# Edits to a nanobody designed against a superoxide dismutase maturation protease

The target was the nickel-type superoxide dismutase maturation protease of a Candidatus Saccharibacteria bacterium.

Target sequence, possibly a single domain: MKKMLYIRRVVGKSMWPILDPEQVVLVMRKRRYREEDVVVILHDGKEKIKRIREEHRGRFDMRGDNPARSTDSRHFGLIEKSDIIGKVIWPRV

Starting nanobody, numbered sequentially: QVQLQESGGGLVQAGGSLRLSCAAAGRTSGINQMGWFRQAPGKEREFVGTMDLDDGDTYYADSVKGRFIISRDNAKNTVYLQMNSLKPEDTAVYYCAAVRRDRATGKISVYWGQGTQVTVSS

This is the structural model for those sequences.
């Protein structure tokens, strides 16, 4: 675990219309994540961008802002903190 | 659509302080975040810090955390970067950036200022 700040490009429409595909975002690793943080997670070997709907004791219910185009915790369940790459801190969503 | 004007750059000795300002003009409704980036000669532009304008949350690059403070005036069209304990490696052109969300479409646009030079002498 070396980097605290990452540059990423949005893929897909799970956060549309707030984040278009190809939008460049800055992602910061945090010690704690809160409800409503938009985060990048590692799931099934892929990075995905989602909003934290609910947090309980280090486990997170993830949702895309575009429910029709989002595969999220409704489908794959809760995400552990260790699978969160970081919070999108720029641009604000 | 949004114009950003930085000011307050200059020459300062190491250990000194400087305050940058960034004023937003034009189509400013929907600006929800403003921030600072910098670019030293021969290097890529790098993140310095940002402020979420709705709740005041701030985020800083590790290299400036504890030394730089972002603030805003009550009108919310101007943000500041207070730079303390300056080091020669802080020498760069400092750019203001703003994020605007279009109320009708929800789409995000990012706007950049022209930059202000900060030079820190040893």
């Amino acid at each position: 675990m070396k980097k605290m700040l990452y540059i990423r490009r949005v893929v897909g429409k799970s956060m549309w219309p707030i984040l278009d595909p190809e939008q460049v975002v800055l992602v910061m690793r945090k010690r704690r994540y809160r409800e409503e943080d938009v985060v990048v997670i590692l799931h099934d070997g892929k990075e995905k961008i989602k909003r934290i709907r609910e947090e309980h004791r280090g486990r997170f219910d993830m949702r895309g802002d575009n429910p029709a185009r989002s595969t999220d915790s409704r489908h794959f369940g809760l995400i552990e903190k260790s699978d969160i790459i970081g919070k999108v801190i720029w641009p604000r969503v | 659509q949004v114009q950003l004007q930085e000011s307050g750059g200059g020459l300062v000795q190491a250990g000194g302080s400087l305050r940058l300002s960034c004023a937003a003009a034009g189509r400013t409704s929907g600006i929800n975040q403003m921030g600072w980036f910098r670019q030293a000669p021969g290097k890529e532009r790098e993140f310095v810090g940002t402020m979420d304008l709705d709740d005041g949350d701030t985020y800083y690059a590790d290299s400036v955390k504890g030394r730089f403070i972002i603030s805003r005036d009550n009108a919310k069209n101007t943000v500041y970067l207070q730079m303390n304990s300056l080091k020669p490696e802080d020498t760069a052109v400092y750019y203001c950036a703003a994020v605007r969300r279009d109320r009708a479409t929800g789409k995000i646009s990012v706007y950049w200022g022209q930059g202000t030079q900060v030079t820190v002498s040893s």

All structures and effects on binding were computed rather than measured, and may be mistaken.

## 1. Gln33→Ala and Ala97→Gly

With Gln33→Ala in CDR1 and Ala97→Gly in CDR3, the binder was predicted to perform far worse than the starting design, the initial baseline. Gln33 had hydrogen-bonded to the target backbone at Ile89 and Arg92, and both edited residues had rested against target Trp90. The variant could not be placed reliably, perhaps because the shortened side chains gave up these anchors.

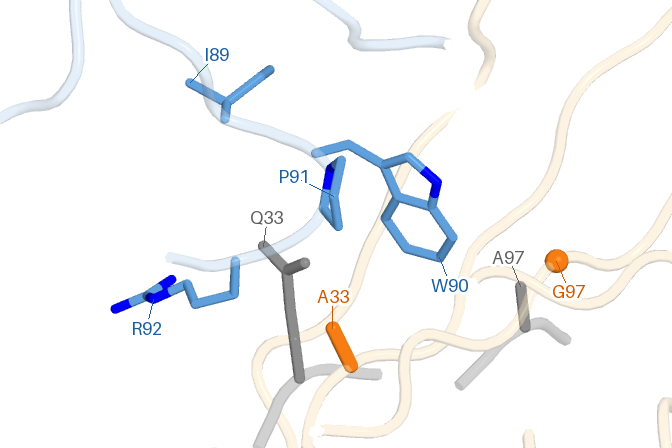
Gln33→Ala and Ala97→Gly beside target Ile89, Trp90 and Arg92, with old side chains gray, new ones orange and target residues blue. The close-ups each come from a single predicted structure, whose polar contacts are dashed; the text follows the consensus of the predictions, so the two can differ.

## 2. Gln33→Asn and Asp57→Leu

Gln33→Asn was tried with Asp57→Leu in CDR2, and modelled binding dropped sharply. Asn33 hydrogen-bonded to target Trp90 but lost glutamine's bonds to the target backbone, suggesting that the shorter amide lacked the reach. Position 57 made no lasting contact in either form.

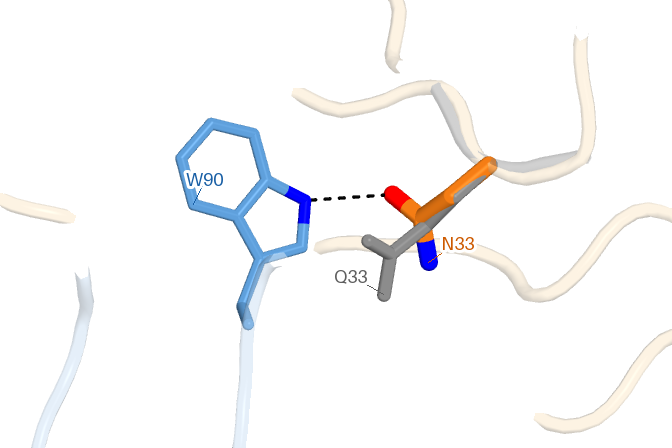
Gln33→Asn beside target Trp90, with the old binder overlaid on the new pose.

## 3. Arg101→Tyr and Ile108→Leu

When Arg101→Tyr and Ile108→Leu were introduced into CDR3, the predicted complex was much weaker. Arg101 had lain against target Ile18 and hydrogen-bonded to the backbone of target Val93, whereas tyrosine had no steady partner. Leu108 gained a backbone hydrogen bond to target Ile18, but Gln33 lost its bond to target Ile89. The losses apparently outweighed the gains.

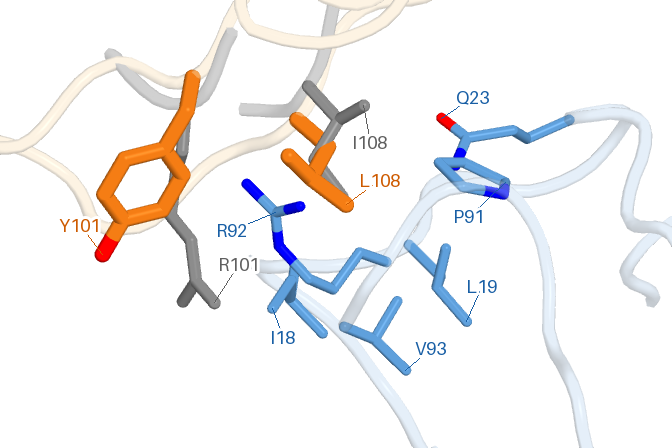
Arg101→Tyr and Ile108→Leu near target Ile18, Pro91 and Val93.

## 4. Val99→Gly and Lys107→Gly

The variant with Val99→Gly and Lys107→Gly in CDR3 was set against the baseline, and its predicted binding was about the same. Val99 had covered target Trp90 and Pro91, and Lys107 had formed a salt bridge with target Asp20. The glycines only grazed the target, so neither interaction appeared essential. The edits were not kept.

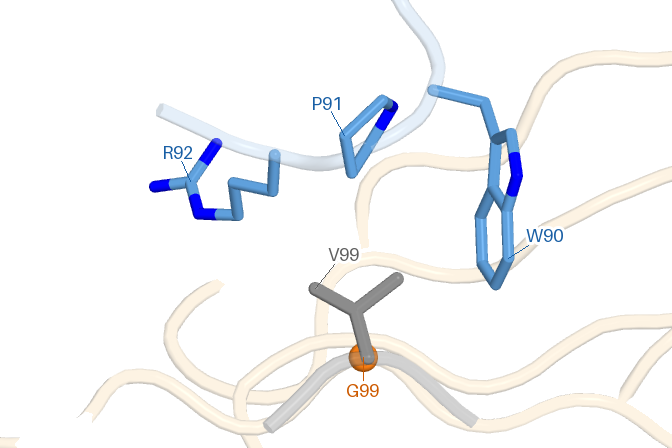
Val99→Gly beside target Trp90, Pro91 and Arg92.

## 5. Asn32→Lys and Asp55→Leu

For Asn32→Lys in CDR1 with Asp55→Leu in CDR2, predicted affinity was far down. Lys32 put a positive charge close to target Arg92, while Leu55 gave up a salt bridge to that arginine. Added repulsion and lost attraction could both have contributed.

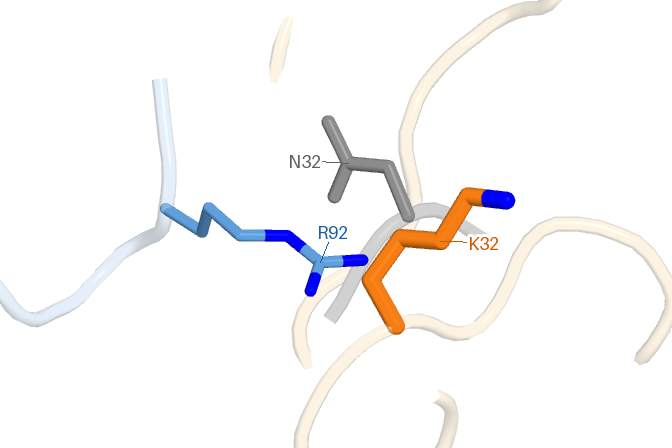
Asn32→Lys beside target Arg92.

## 6. Asn32→Met and Asp57→Ser

Asn32→Met and Asp57→Ser were examined next, and they diminished predicted binding. Methionine lay against target Arg92 as asparagine had, and position 57 remained without a steady partner. Ala97 lost contact with target Trp90, but the edited sites offered no clear explanation.

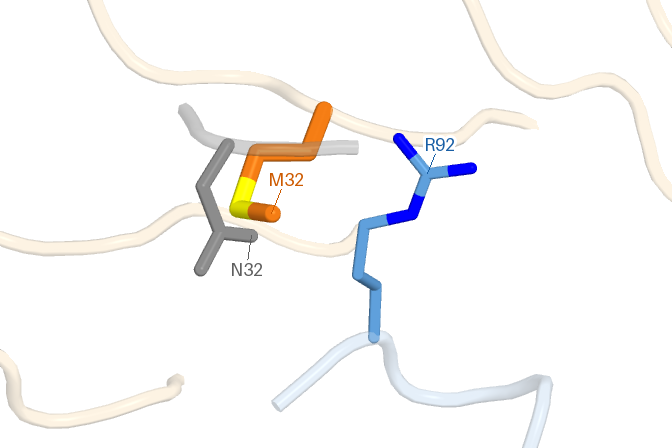
Asn32→Met beside target Arg92.

## 7. Asp57→Arg and Ile108→Phe

The form carrying Asp57→Arg and Ile108→Phe performed worse than the baseline in the model. Phe108 kept contact with target Ile18 but exchanged target Pro91 for Val93, while Arg57 found no partner. Arg101 lost its bond to target Val93 and Ala97 left target Trp90, so the ring may have displaced CDR3.

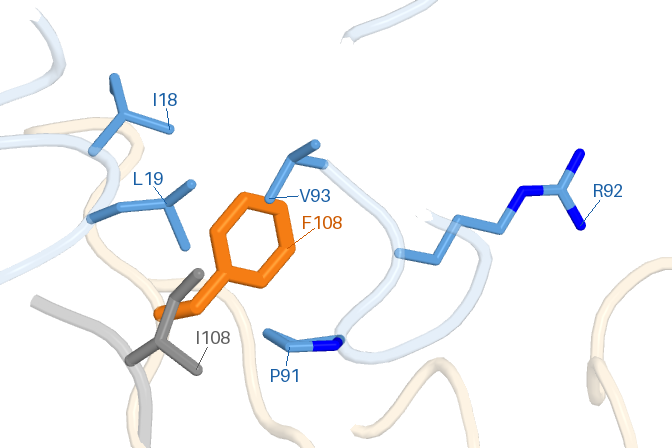
Ile108→Phe among target Ile18, Pro91 and Val93.

## 8. Gln33→Asn and Asp54→Glu

Gln33→Asn was tried with Asp54→Glu in CDR2, and computed binding fell steeply. No dependable binding arrangement emerged. Both edits preserved chemistry but changed length, which may have disturbed Gln33's backbone bonds and Asp54's salt bridge to target Arg92. As in design 2, the asparagine's own effect was not isolated.

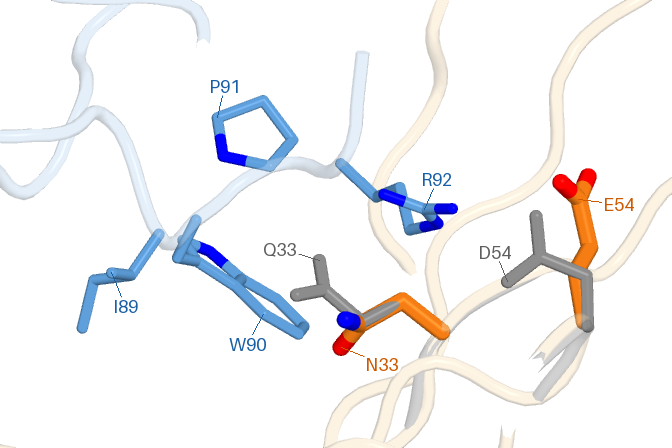
Gln33→Asn and Asp54→Glu near target Ile89, Trp90 and Arg92, overlaid on the earlier pose.

## 9. Asp52→Gln and Val110→Met

When Asp52→Gln in CDR2 and Val110→Met in CDR3 were introduced, the predicted complex was tighter. Gln52 stayed against target Arg92 without the former salt bridge, a loss perhaps tolerable because Asp54 and Asp55 still paired with that arginine. Methionine settled onto target Trp90, which valine had only brushed, plausibly burying more of the ring. Both edits entered the baseline.

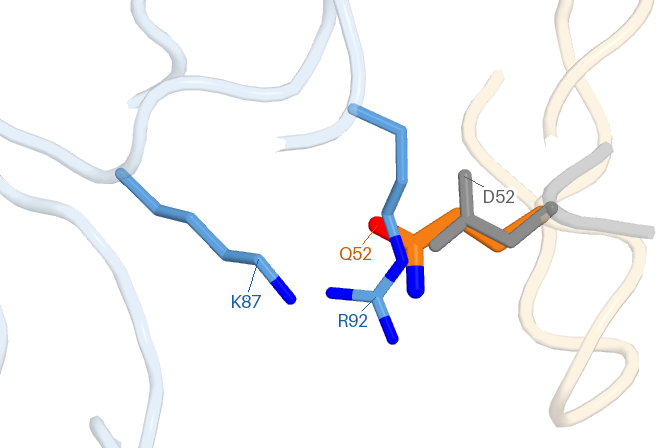
Asp52→Gln near target Lys87 and Arg92.

## 10. Met34→Ile and Thr50→Phe

Compared with the new baseline, the variant with Met34→Ile in CDR1 and Thr50→Phe in CDR2 had inferior predicted binding. Position 34 remained marginal. Phe50 extended threonine's contact with target Trp90 to Leu26 and Ile89, but Phe47 lost target Ile89 and Asp55 lost its salt bridge. The added bulk may have pushed existing contacts aside.

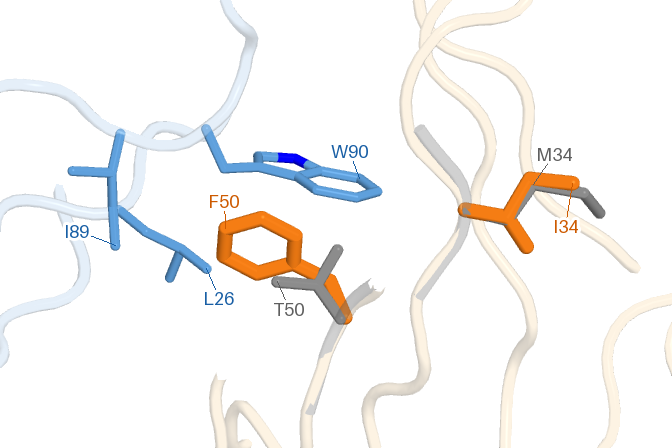
Met34→Ile and Thr50→Phe near target Leu26, Ile89 and Trp90, with the old binder overlaid on the new pose.

## 11. Asn32→Glu and Ala104→Gly

With Asn32→Glu and the CDR3 edit Ala104→Gly, expected affinity was much lower. The model could not position the binder with confidence, although glutamate might have been expected to complement target Arg92. Ala104 had made no steady contact, and the earlier contacts did not explain the result.

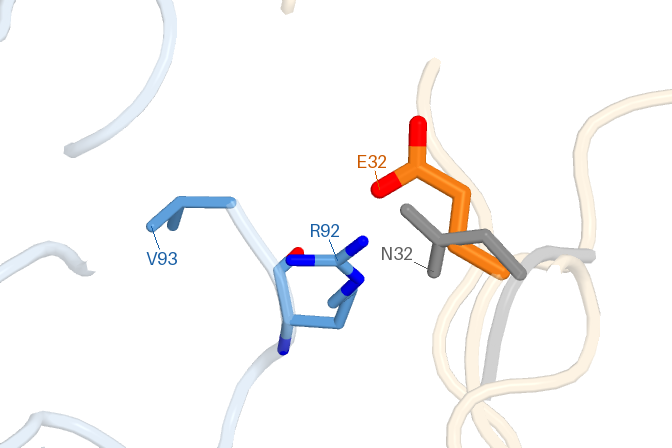
Asn32→Glu near target Arg92 and Val93, overlaid on the earlier pose.

## 12. Ala98→Ser and Ile108→Gln

The CDR3 edits Ala98→Ser and Ile108→Gln greatly diminished predicted binding. The placement of the binder became uncertain. Ala98 had only skimmed target Trp90, while Ile108 had sat against target Pro91. Polar groups may have suited these nonpolar surroundings poorly, although designs with leucine or phenylalanine at 108 had also lost ground.

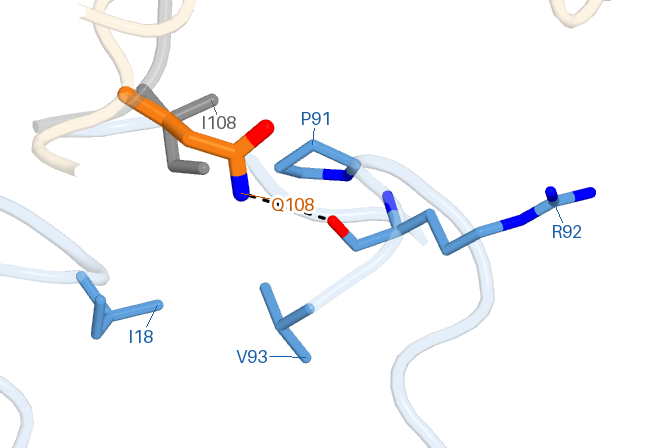
Ile108→Gln near target Ile18, Pro91 and Val93.

## 13. Thr50→Val and Asp54→Asn

The form with Thr50→Val and Asp54→Asn was predicted to perform worse than the baseline. Valine preserved the contact with target Trp90. Asn54 offered target Arg92 a hydrogen bond in place of a salt bridge, and Asp55's bridge disappeared too. Weaker charge pairing was the likeliest cause, despite a new hydrogen bond between Asn32 and that arginine.

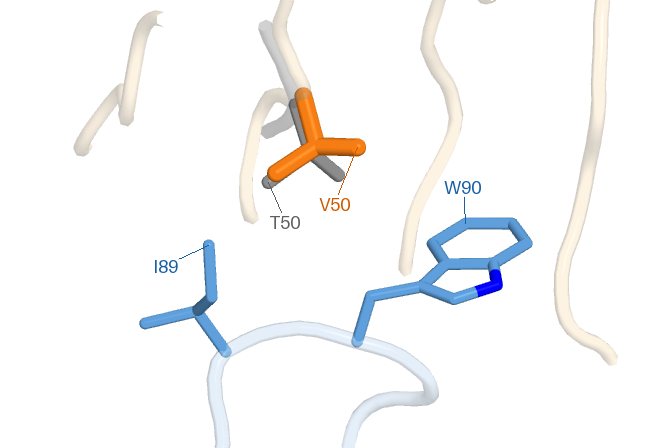
Thr50→Val beside target Ile89 and Trp90.

## 14. Asp54→Gly and Val99→Trp

Asp54→Gly was tried with Val99→Trp, and modelled binding dropped sharply. No trustworthy complex was obtained. Glycine removed a charge partner of target Arg92, and tryptophan may have been too large for the space beside target Trp90 and Pro91, where glycine had been tolerated in design 4.

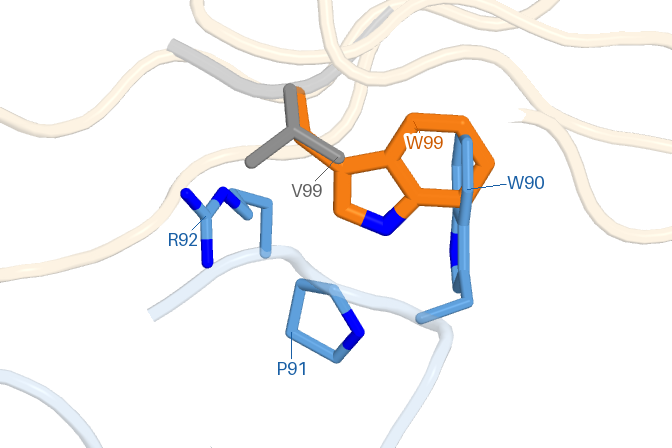
Val99→Trp near target Trp90, Pro91 and Arg92, overlaid on the earlier pose.

## 15. Asn32→Arg and Gly35→Asp

When Asn32→Arg and Gly35→Asp were introduced into CDR1, the predicted complex was far weaker. Its geometry was unresolved. Aspartate may have forced a charge into the tight space by target Trp90. Arginine could have repelled target Arg92, but designs with neutral or acidic replacements at 32 had also declined, so charge was not a sufficient explanation.

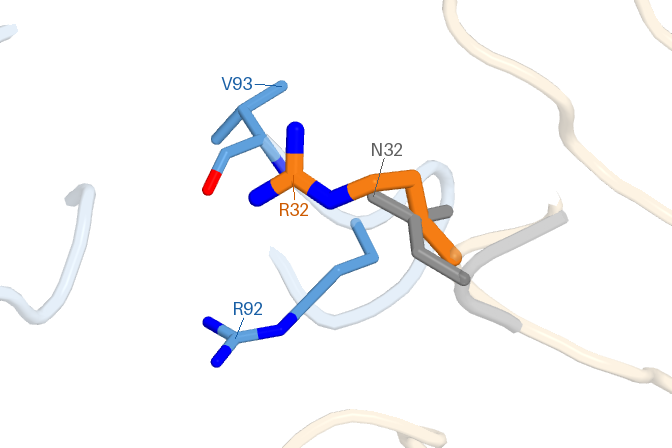
Asn32→Arg near target Arg92 and Val93, overlaid on the earlier pose.

## 16. Gln52→Tyr and Gly106→Ala

The variant with Gln52→Tyr and the CDR3 edit Gly106→Ala was set against the baseline, and its predicted binding was superior. Tyr52 lay against target Arg92 and added a hydrogen bond to the backbone of target Ile89. Ala106 turned a glancing contact with target Pro17 into a close one. Arg101 now bonded to the target backbone at Ile18 and Arg92, and framework Asp62 reached target Met4. Either edit could have driven the gain, and both were carried forward.

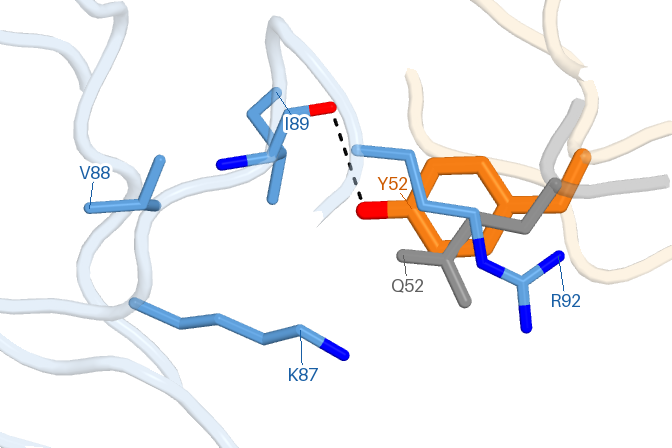
Gln52→Tyr near target Lys87, Ile89 and Arg92.

## 17. Gly35→Ala and Tyr52→Leu

For Gly35→Ala with Tyr52→Leu, predicted affinity fell far below the updated baseline. Leucine still touched target Arg92 but lost the bond to target Ile89, and lacked the polar group shared by the earlier residues at 52. Ala35 pressed against target Trp90 while Thr50 lost contact with it, suggesting crowding. A new salt bridge from Asp57 to target Arg34 did not compensate.

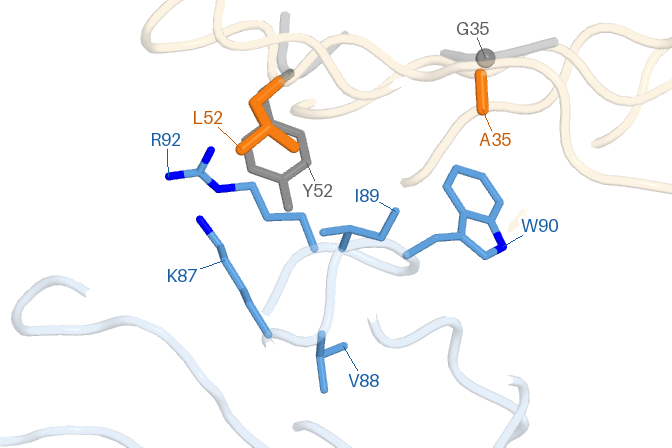
Gly35→Ala and Tyr52→Leu near target Ile89, Trp90 and Arg92.

## 18. Met34→Val and Arg101→Val

Met34→Val and Arg101→Val were examined together, and they reduced predicted binding. Position 34 again made only faint contact with target Trp90. Val101 lost arginine's contact with target Ile18 and its bonds to the target backbone. Together with design 3, this suggested a need for arginine's long, flexible reach and hydrogen-bond donors.

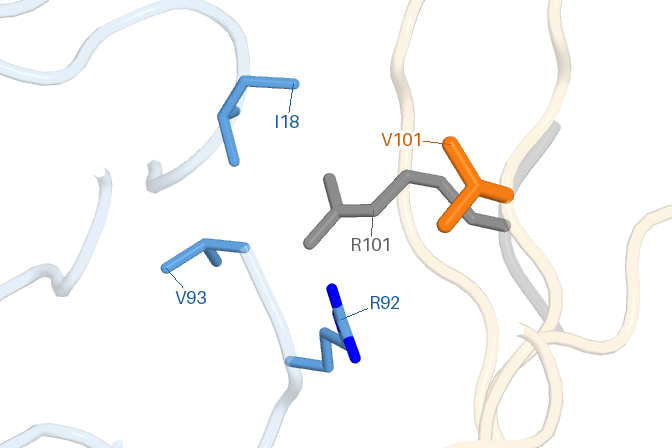
Arg101→Val near target Ile18, Arg92 and Val93.

## What the predictions favored

Design 16 was the best overall, with a confidently modelled interface and far better predicted binding than the start. It differed by Asp52→Tyr, Gly106→Ala and Val110→Met.

Final sequence: QVQLQESGGGLVQAGGSLRLSCAAAGRTSGINQMGWFRQAPGKEREFVGTMYLDDGDTYYADSVKGRFIISRDNAKNTVYLQMNSLKPEDTAVYYCAAVRRDRATAKISMYWGQGTQVTVSS

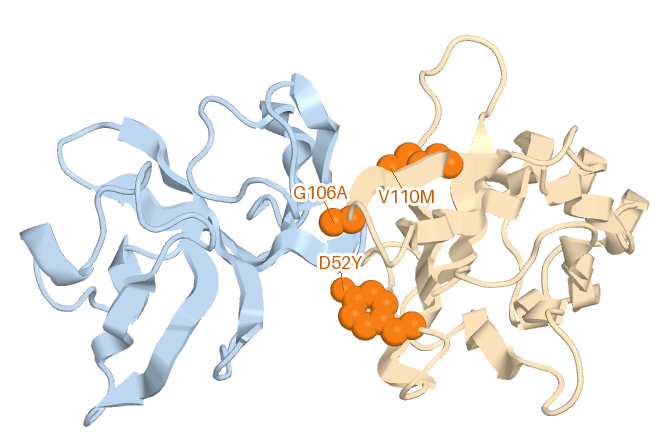
The final complex, with the target pale blue, the binder pale orange and side chains that differ from the start as orange spheres.

The interface centered on the target's Ile89 to Arg92 segment. The predictions favored a largely nonpolar cradle for target Trp90, formed by binder Phe37, Thr50, Ala97, Val99 and Met110, although Val99 appeared dispensable. Framework Phe47 and CDR2 Tyr59 covered the adjoining strands, while Ala106 and Ile108 met target Pro17 and Pro91, respectively. Target Arg92 was best served by aspartates at binder positions 54 and 55. Favored designs also reached the target backbone with long hydrogen-bonding side chains: Gln33, Tyr52 and Arg101.

Because edits came in pairs, individual effects remained inferences. The predictions argued against shortening Gln33, replacing Asn32, Arg101 or Ile108, removing the charges at 54 and 55, or placing a purely aliphatic residue at 52. They also disfavored extra bulk at 35, 50 and 99, where a new contact with target Trp90 or its neighbors could come at the expense of existing ones.